The starting design is a 64-residue minibinder with two helices, directed against the UPF0102 protein DESME_11475 from Desulfitobacterium.

Target sequence: MSAGPKKERGQQGENLAAQIVVSKWLKILMRNFRCSVGEMDIIALEGNRLIFIEVRTRSTPKFGWGEESIQSKKRGRLQRIAEYFLLSRQYREWPPIRFDLIAIRWDEDNPQTKWIKGI

Starting binder sequence: MSEEERVIEEMFSTALAIFRLSQRVYDAAGGGDPELIDIANELFSIALSLYRLFRRLYERARAQ

The binder lies across a target helix that carries Arg80, Glu83, Tyr84, Leu87 and Ser88, and it reaches the loops on either side, Ser36–Val37 and Gln90–Trp94. Its first helix contributes Glu9, Phe12, Leu16, Phe19 and Tyr26, while its second runs along the site from Asn41 to Arg62. Every structure and outcome here comes from computational prediction, with nothing measured in the laboratory. Mutations always refer to the binder, and each variant is built on and compared with the working design, the best one up to that point.

Gln23→Asn/Phe44→Tyr/Arg55→Tyr/Glu59→Ile is predicted to weaken binding greatly. No reliable pose emerges, so only the original contacts can be described. Phe44, on the second helix, rests against the target's Val37, Arg80, Glu83, Tyr84 and Leu87, and an added hydroxyl may be hard to fit there. The variant also alters the binder's contact with target Trp94 at position 55 and its grazing contact with Tyr84 at 23. Removing Glu59 from beside the like-charged target Glu93 does not rescue the combination.

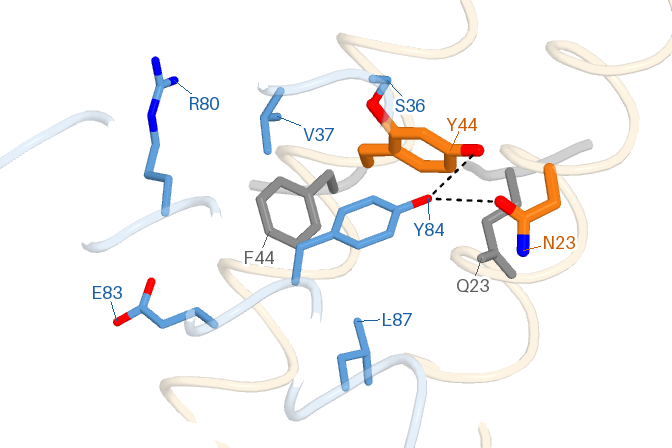
Phe44→Tyr and Gln23→Asn near target Val37, Arg80, Glu83, Tyr84 and Leu87, with old side chains gray, new ones orange and target residues blue. In every panel, a dashed line is a polar contact in that particular model; a bond that most other predictions lack is treated as absent in the text.

Phe19→Ala/Phe44→Thr/Leu48→Arg/Phe54→Ile is expected to reduce affinity sharply. Ala19 still meets the target's Tyr84 and Leu87 but no longer Ser88, Thr44 trades broad packing for a hydrogen bond to Ser36 and contact with Tyr84, and Ile54 leaves Arg92. Arg48 forms a salt bridge with target Glu83, at the price of approaching the positive Arg80. The new polar bonds probably cannot replace the surface buried by three aromatic rings.

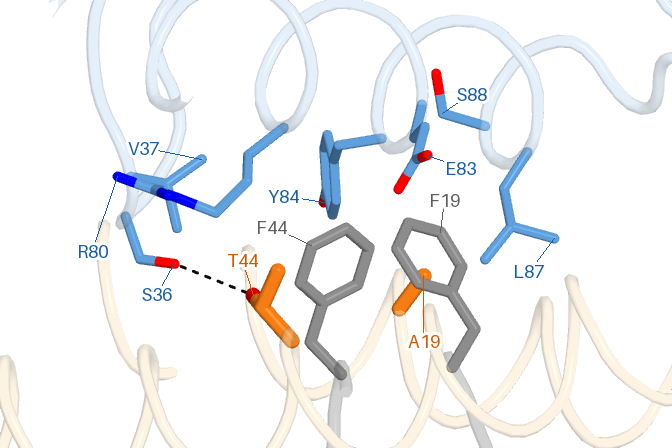
Phe44→Thr and Phe19→Ala beside target Ser36, Val37, Tyr84, Leu87 and Ser88.

On the second helix, Tyr51→His/Arg55→Glu is predicted to be severely damaging. The contacts do little to explain this, since His51 keeps the tyrosine's packing and hydrogen bonds around target Leu87, Tyr91 and Trp94 and adds a bond to the Arg92 backbone. Glu55 bonds to the backbone of Trp94 instead of lying against that residue, and binder Asn41 loses its bond to target Ser36. A more polar ring beside Leu87, or another acid near Glu93, may be costly.

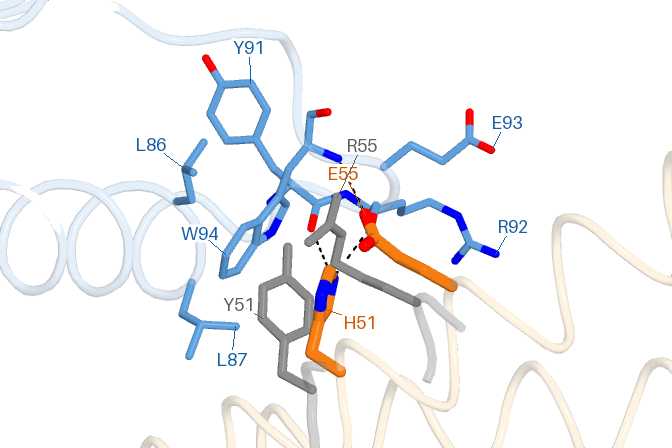
Tyr51→His and Arg55→Glu with target Leu87, Tyr91, Arg92, Glu93 and Trp94.

With Glu9→Met/Leu16→Ser/Phe19→Trp/Leu48→Lys, predicted binding falls steeply, and the binder cannot be placed with confidence. The mutations remove the acid that pairs with target Arg92, shorten the side chain meeting Gln90, enlarge the ring over Tyr84 and Leu87, and put a charge where leucine touches Glu83. Their separate effects are unknown.

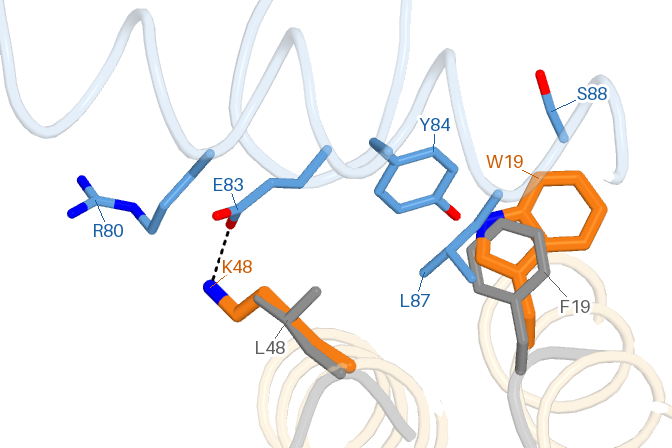
Phe19→Trp and Leu48→Lys near target Arg80, Glu83, Tyr84, Leu87 and Ser88.

Tyr51→Phe/Tyr58→Glu is expected to reduce affinity. The binder adopts a different pose, with Phe51 on the target's Tyr84, Leu87 and Ser88, and Glu58 hydrogen-bonded to Ser36. In the original pose, Tyr58 lies against target Glu93, where a glutamate would meet its own charge. That repulsion could drive the rearrangement, although the hydrogen bonds of Tyr51 disappear at the same time.

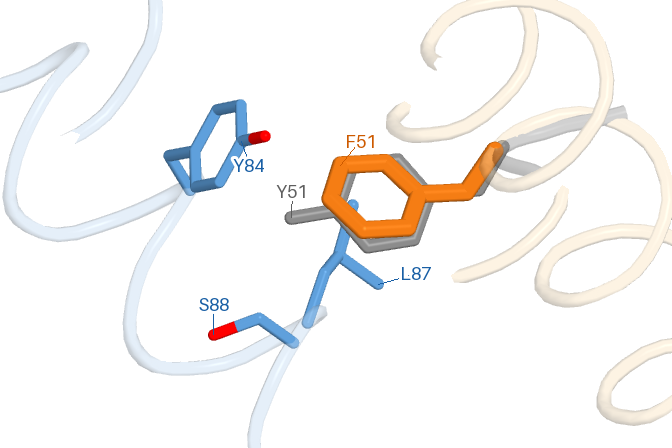
Tyr51→Phe by target Tyr84, Leu87 and Ser88, with the old binder laid onto the new pose.

A large predicted loss of binding follows Glu9→Leu/Tyr26→Trp/Tyr51→Leu/Arg52→Glu. The model finds no dependable pose. Two salt bridges become impossible, from binder position 9 to target Arg92 and from 52 to Glu83, and the latter would become a pair of acids. The ring against target Leu87 and Trp94 also goes, so little can be learned about the larger ring at 26, beside Ser36.

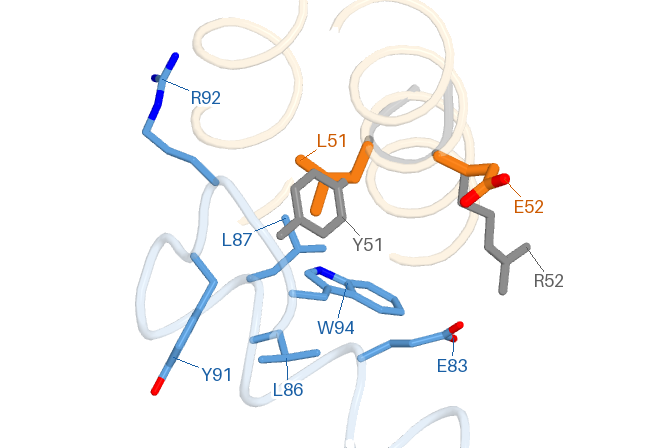
Tyr51→Leu and Arg52→Glu near target Glu83, Leu87 and Trp94, with the variant laid onto the earlier pose.

Phe19→Ser/Phe54→Asn, one mutation on each helix, is predicted to weaken binding. Ser19 retains only Leu87 of its three target partners, and Asn54 makes no lasting contact with Arg92. Binder Phe44 also slips off target Arg80 and Leu87, which suggests that replacing these rings with small polar groups loosens the fit beyond the mutated sites.

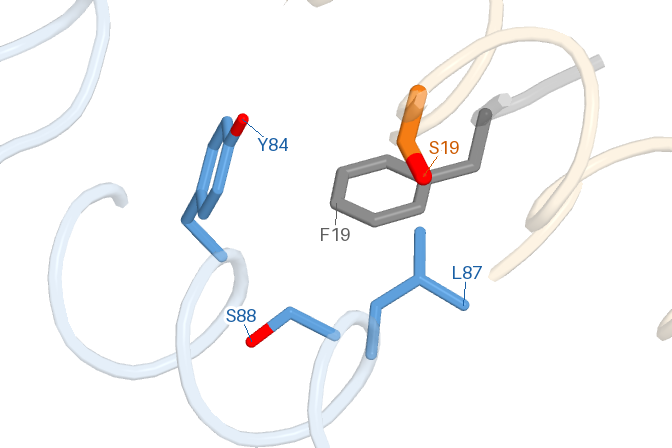
Phe19→Ser facing target Tyr84, Leu87 and Ser88.

Phe12→Arg/Glu42→Lys/Glu59→Arg/Ala61→Arg is predicted to be tolerated, with no clear gain, and is not carried forward. Arg12 still lies along target Arg92 and adds a hydrogen bond to the Gln90 backbone, which may offset the meeting of two positive charges. The other three new side chains make no steady contact with the target. The hydrogen bond from binder Tyr51 to target Trp94 is lost without evident net cost.

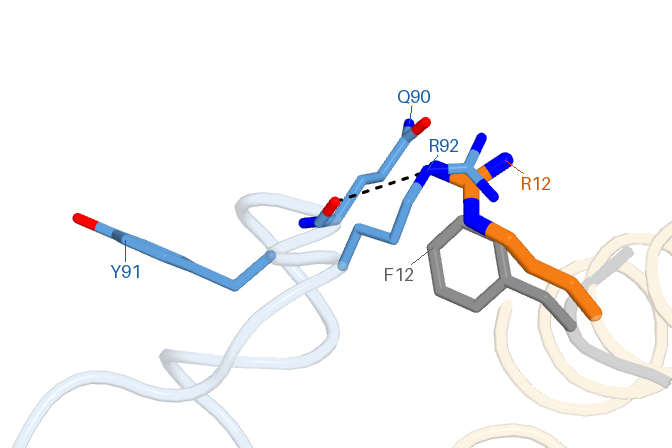
Phe12→Arg alongside target Gln90, Tyr91 and Arg92.

For Phe12→Asp/Phe54→Tyr, the expected affinity is lower. Both phenylalanines, one from each helix, pack against target Arg92, whereas neither replacement stays in contact, and the salt bridge from binder Glu9 breaks as well. Aspartate has the complementary charge, but is probably too short to cover the arginine as a ring does.

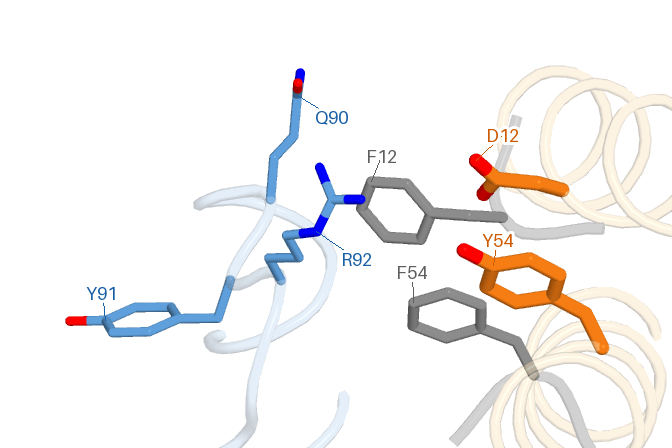
Phe12→Asp and Phe54→Tyr around target Arg92, with Gln90 and Tyr91.

Glu9→Ala/Phe12→Ala/Phe19→Met/Phe54→His is predicted to be highly damaging. No trustworthy pose remains. All three binder residues that hold target Arg92 change together, while a flexible methionine replaces the ring over Tyr84, Leu87 and Ser88. Two parts of the interface are thus disturbed at once.

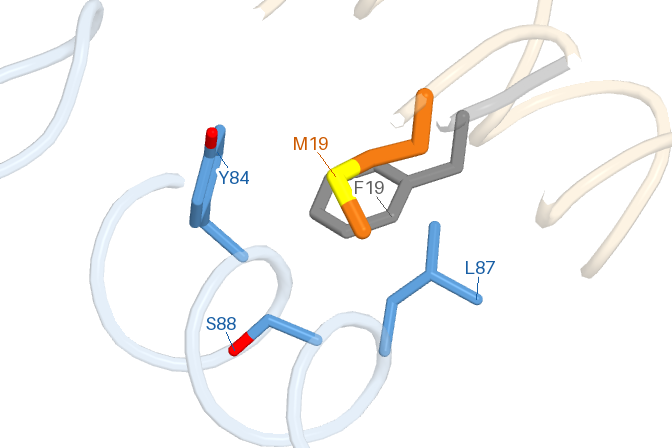
Phe19→Met near target Tyr84, Leu87 and Ser88.

Glu9→Lys/Phe12→Leu/Gln23→Arg/Phe54→Val is expected to cut affinity substantially. Positions 9, 12 and 54 all lose hold of target Arg92, while Arg23 merely brushes Tyr84, as glutamine does. Leucine and valine are hydrophobic, so the result suggests that Arg92 needs more than a nonpolar neighbour, plausibly flat rings for its guanidinium group and an acid for its charge.

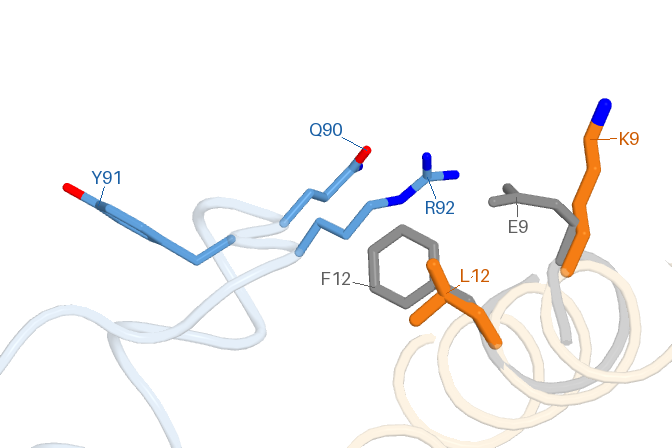
Phe12→Leu and Glu9→Lys beside target Gln90, Tyr91 and Arg92.

Leu16→Thr/Gln23→Leu/Phe44→Tyr/Arg55→Tyr is predicted to weaken binding drastically. The binder's placement is too uncertain to yield new contacts. The first-helix mutations affect residues facing target Gln90 and Tyr84. The two tyrosines recur from the first variant, with the same result, which casts suspicion on that pair without distinguishing between them.

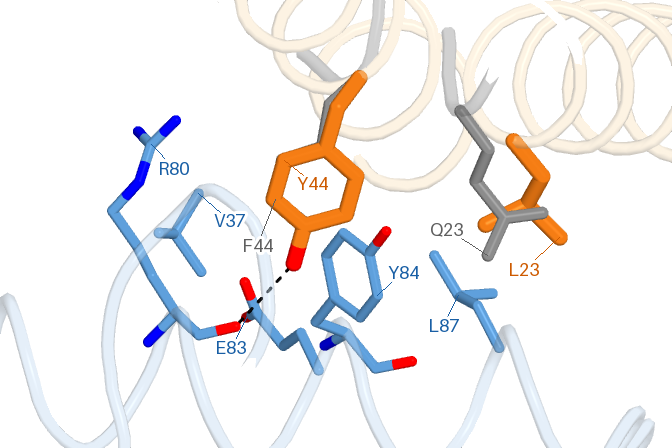
Phe44→Tyr and Gln23→Leu near target Val37, Arg80, Glu83, Tyr84 and Leu87.

Tyr26→Trp/Arg52→Lys is predicted to strengthen binding, and both mutations enter the working design. Late in the first helix, Trp26 keeps the contact with target Ser36 and extends it to Cys35, while binder Asn41 now packs against Ser36 too. Lys52 preserves the salt bridge to target Glu83. The wider reach of the indole is a plausible source of the gain, though neither mutation is tested alone.

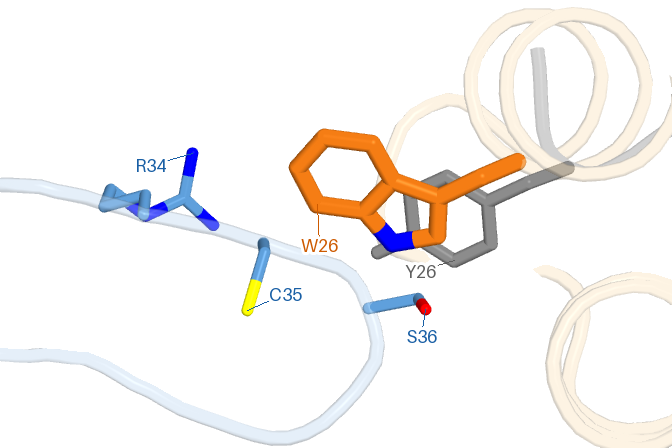
Tyr26→Trp against target Arg34, Cys35 and Ser36.

Phe12→Tyr/Leu16→Met/Ser45→Asp/Tyr51→Phe is expected to enhance affinity, and the working design takes on all four. Asp45 turns a hydrogen bond with target Arg80 into a salt bridge, and Met16 moves from Gln90 to the hydrophobic Leu87. Tyr12 stays on Arg92 but gives up a contact with Gln90. Phe51 loses the tyrosine's hydrogen bonds, yet packs against target Leu87, Arg92 and Trp94.

The neighbours adjust as well. Binder Leu48 reaches target Trp94, Arg55 leaves Trp94 for Glu93 and the Arg92 backbone, and Phe44 releases Arg80. The credit cannot be divided, but the hydroxyl at 51 is evidently dispensable here, which makes Glu58 the likelier cause of the earlier change of pose.

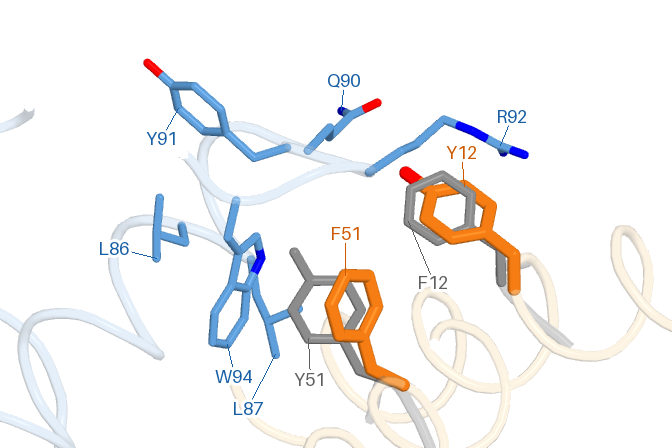
Tyr51→Phe and Phe12→Tyr among target Leu87, Gln90, Tyr91, Arg92 and Trp94.

Met16→His/Gln23→Tyr/Phe51→Ile/Arg62→Asn brings a large drop in predicted affinity. Ile51 keeps target Leu87 and Trp94 but misses Arg92, and binder Arg55 returns to Trp94. Asn62, near the end of the second helix, forfeits the salt bridge to target Glu93. His16 touches Leu87 and Gln90, though with a more polar group than methionine, and Tyr23 only grazes Tyr84. A weaker grip on the target's Arg92–Glu93 segment is a likely contributor.

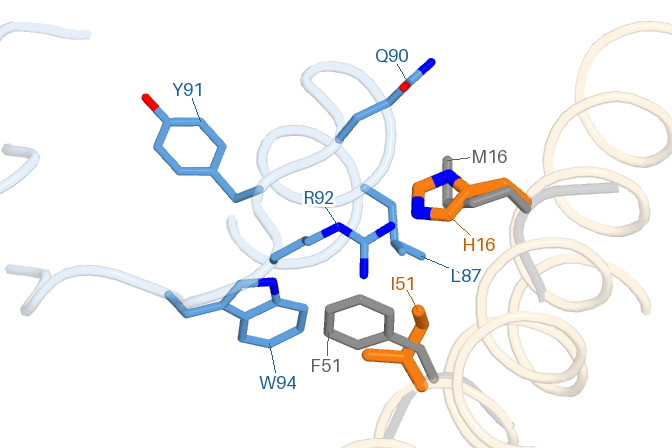
Phe51→Ile and Met16→His with target Leu87, Gln90, Arg92 and Trp94.

Tyr12→Asp/Phe44→Ile/Asp45→Glu/Phe51→Gln is predicted to be very damaging. The complex has no credible pose. Glu45 retains the charge suited to target Arg80, but the other mutations remove rings from Arg92, from the Val37–Tyr84 surface and from between Leu87 and Trp94. That combined loss of packing seems the more probable cause.

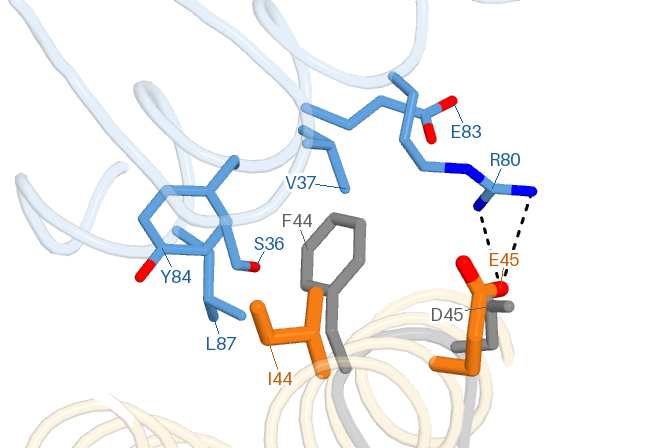
Phe44→Ile and Asp45→Glu near target Val37, Arg80, Glu83, Tyr84 and Leu87.

Ser49→Ala/Phe54→Tyr leaves predicted binding essentially unchanged and is not adopted. Position 49 has no stable target contact in either form, and Tyr54 exchanges packing on target Arg92 for a hydrogen bond to it. This tolerance points to Asp12 as the main problem in the earlier Phe12→Asp/Phe54→Tyr variant, although the background differs.

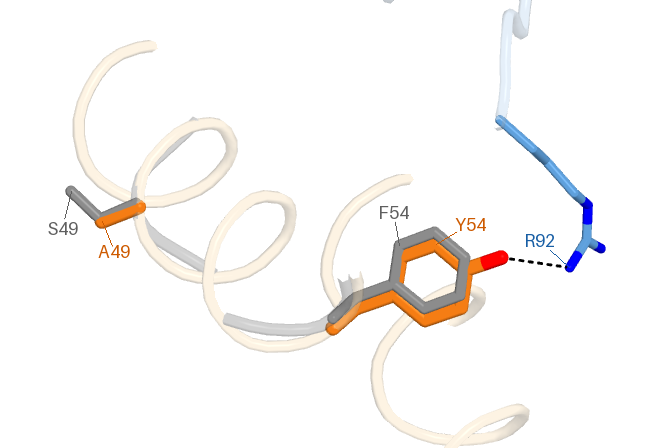
Phe54→Tyr and Ser49→Ala, shown with target Arg92.

Leu48→Val/Lys52→Gln is expected to be neutral for affinity, so the working design stands. Val48 keeps target Glu83 but no longer reaches Trp94, while Gln52 gives up the salt bridge to Glu83 and only skims Trp94. Binder Phe44 regains contact with target Arg80, perhaps compensating in part. The salt bridge at 52 appears optional in this setting.

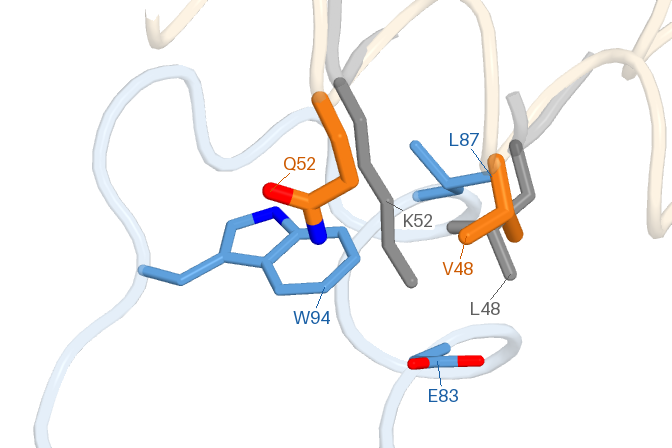
Leu48→Val and Lys52→Gln by target Glu83, Leu87 and Trp94.

Glu9→Tyr/Phe51→Ile is predicted to weaken binding. Tyr9 scarcely reaches target Arg92, where glutamate forms a salt bridge, and Ile51 again retains Leu87 and Trp94 while losing Arg92. Binder Arg55 once more abandons target Glu93 and the Arg92 backbone. Both mutations withdraw contacts from the same arginine, and either or both may account for the decline.

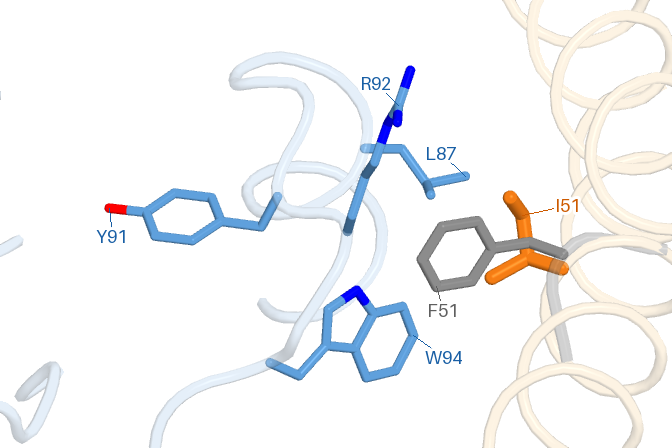
Phe51→Ile among target Leu87, Tyr91, Arg92 and Trp94.

The best design overall therefore carries Phe12→Tyr/Leu16→Met/Tyr26→Trp/Ser45→Asp/Tyr51→Phe/Arg52→Lys. It is predicted to bind more strongly than the starting design, with a confidently modelled interface.

Final binder sequence: MSEEERVIEEMYSTAMAIFRLSQRVWDAAGGGDPELIDIANELFDIALSLFKLFRRLYERARAQ

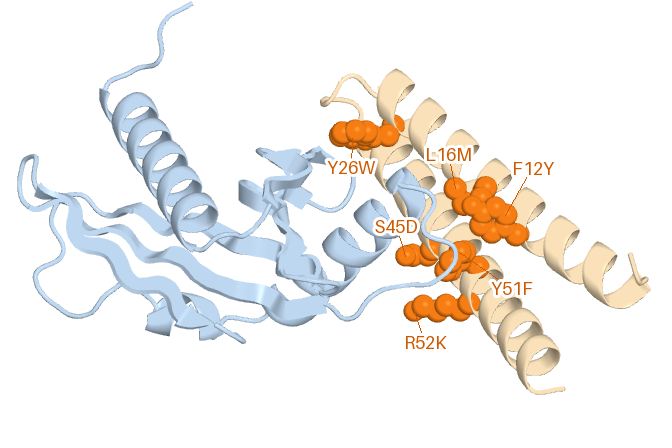
The final complex, with the target pale blue, the binder pale orange and the side chains that differ from the start as orange spheres.

For this target, the predictions favor an aromatic core bordered by matched charges, with the caveat that every mutation is assessed in combination. Binder Phe19 and Phe44 cover the target's Tyr84 and Leu87, joined on Leu87 by Met16, while Phe51 spans Leu87, Arg92 and Trp94. Target Arg92 is best served by an acid at binder position 9 and by phenylalanine or tyrosine at 12 and 54, although arginine at 12 is tolerated. At the edges, the favored design places tryptophan at 26 against target Cys35 and Ser36, aspartate at 45 opposite Arg80, and Arg55, Tyr58 and Arg62 around Glu93. Positions 42, 49, 59 and 61 appear permissive, as do 48 and 52 for modest changes.

The predictions argue against replacing the core rings with small or aliphatic side chains, giving up the acid at 9, or introducing acids at 52, 55 or 58, near the target's Glu83 and Glu93. Even tyrosine at 44 appears only in variants with much weaker predicted binding. New hydrogen bonds seldom seem to repay the loss of a well-packed ring.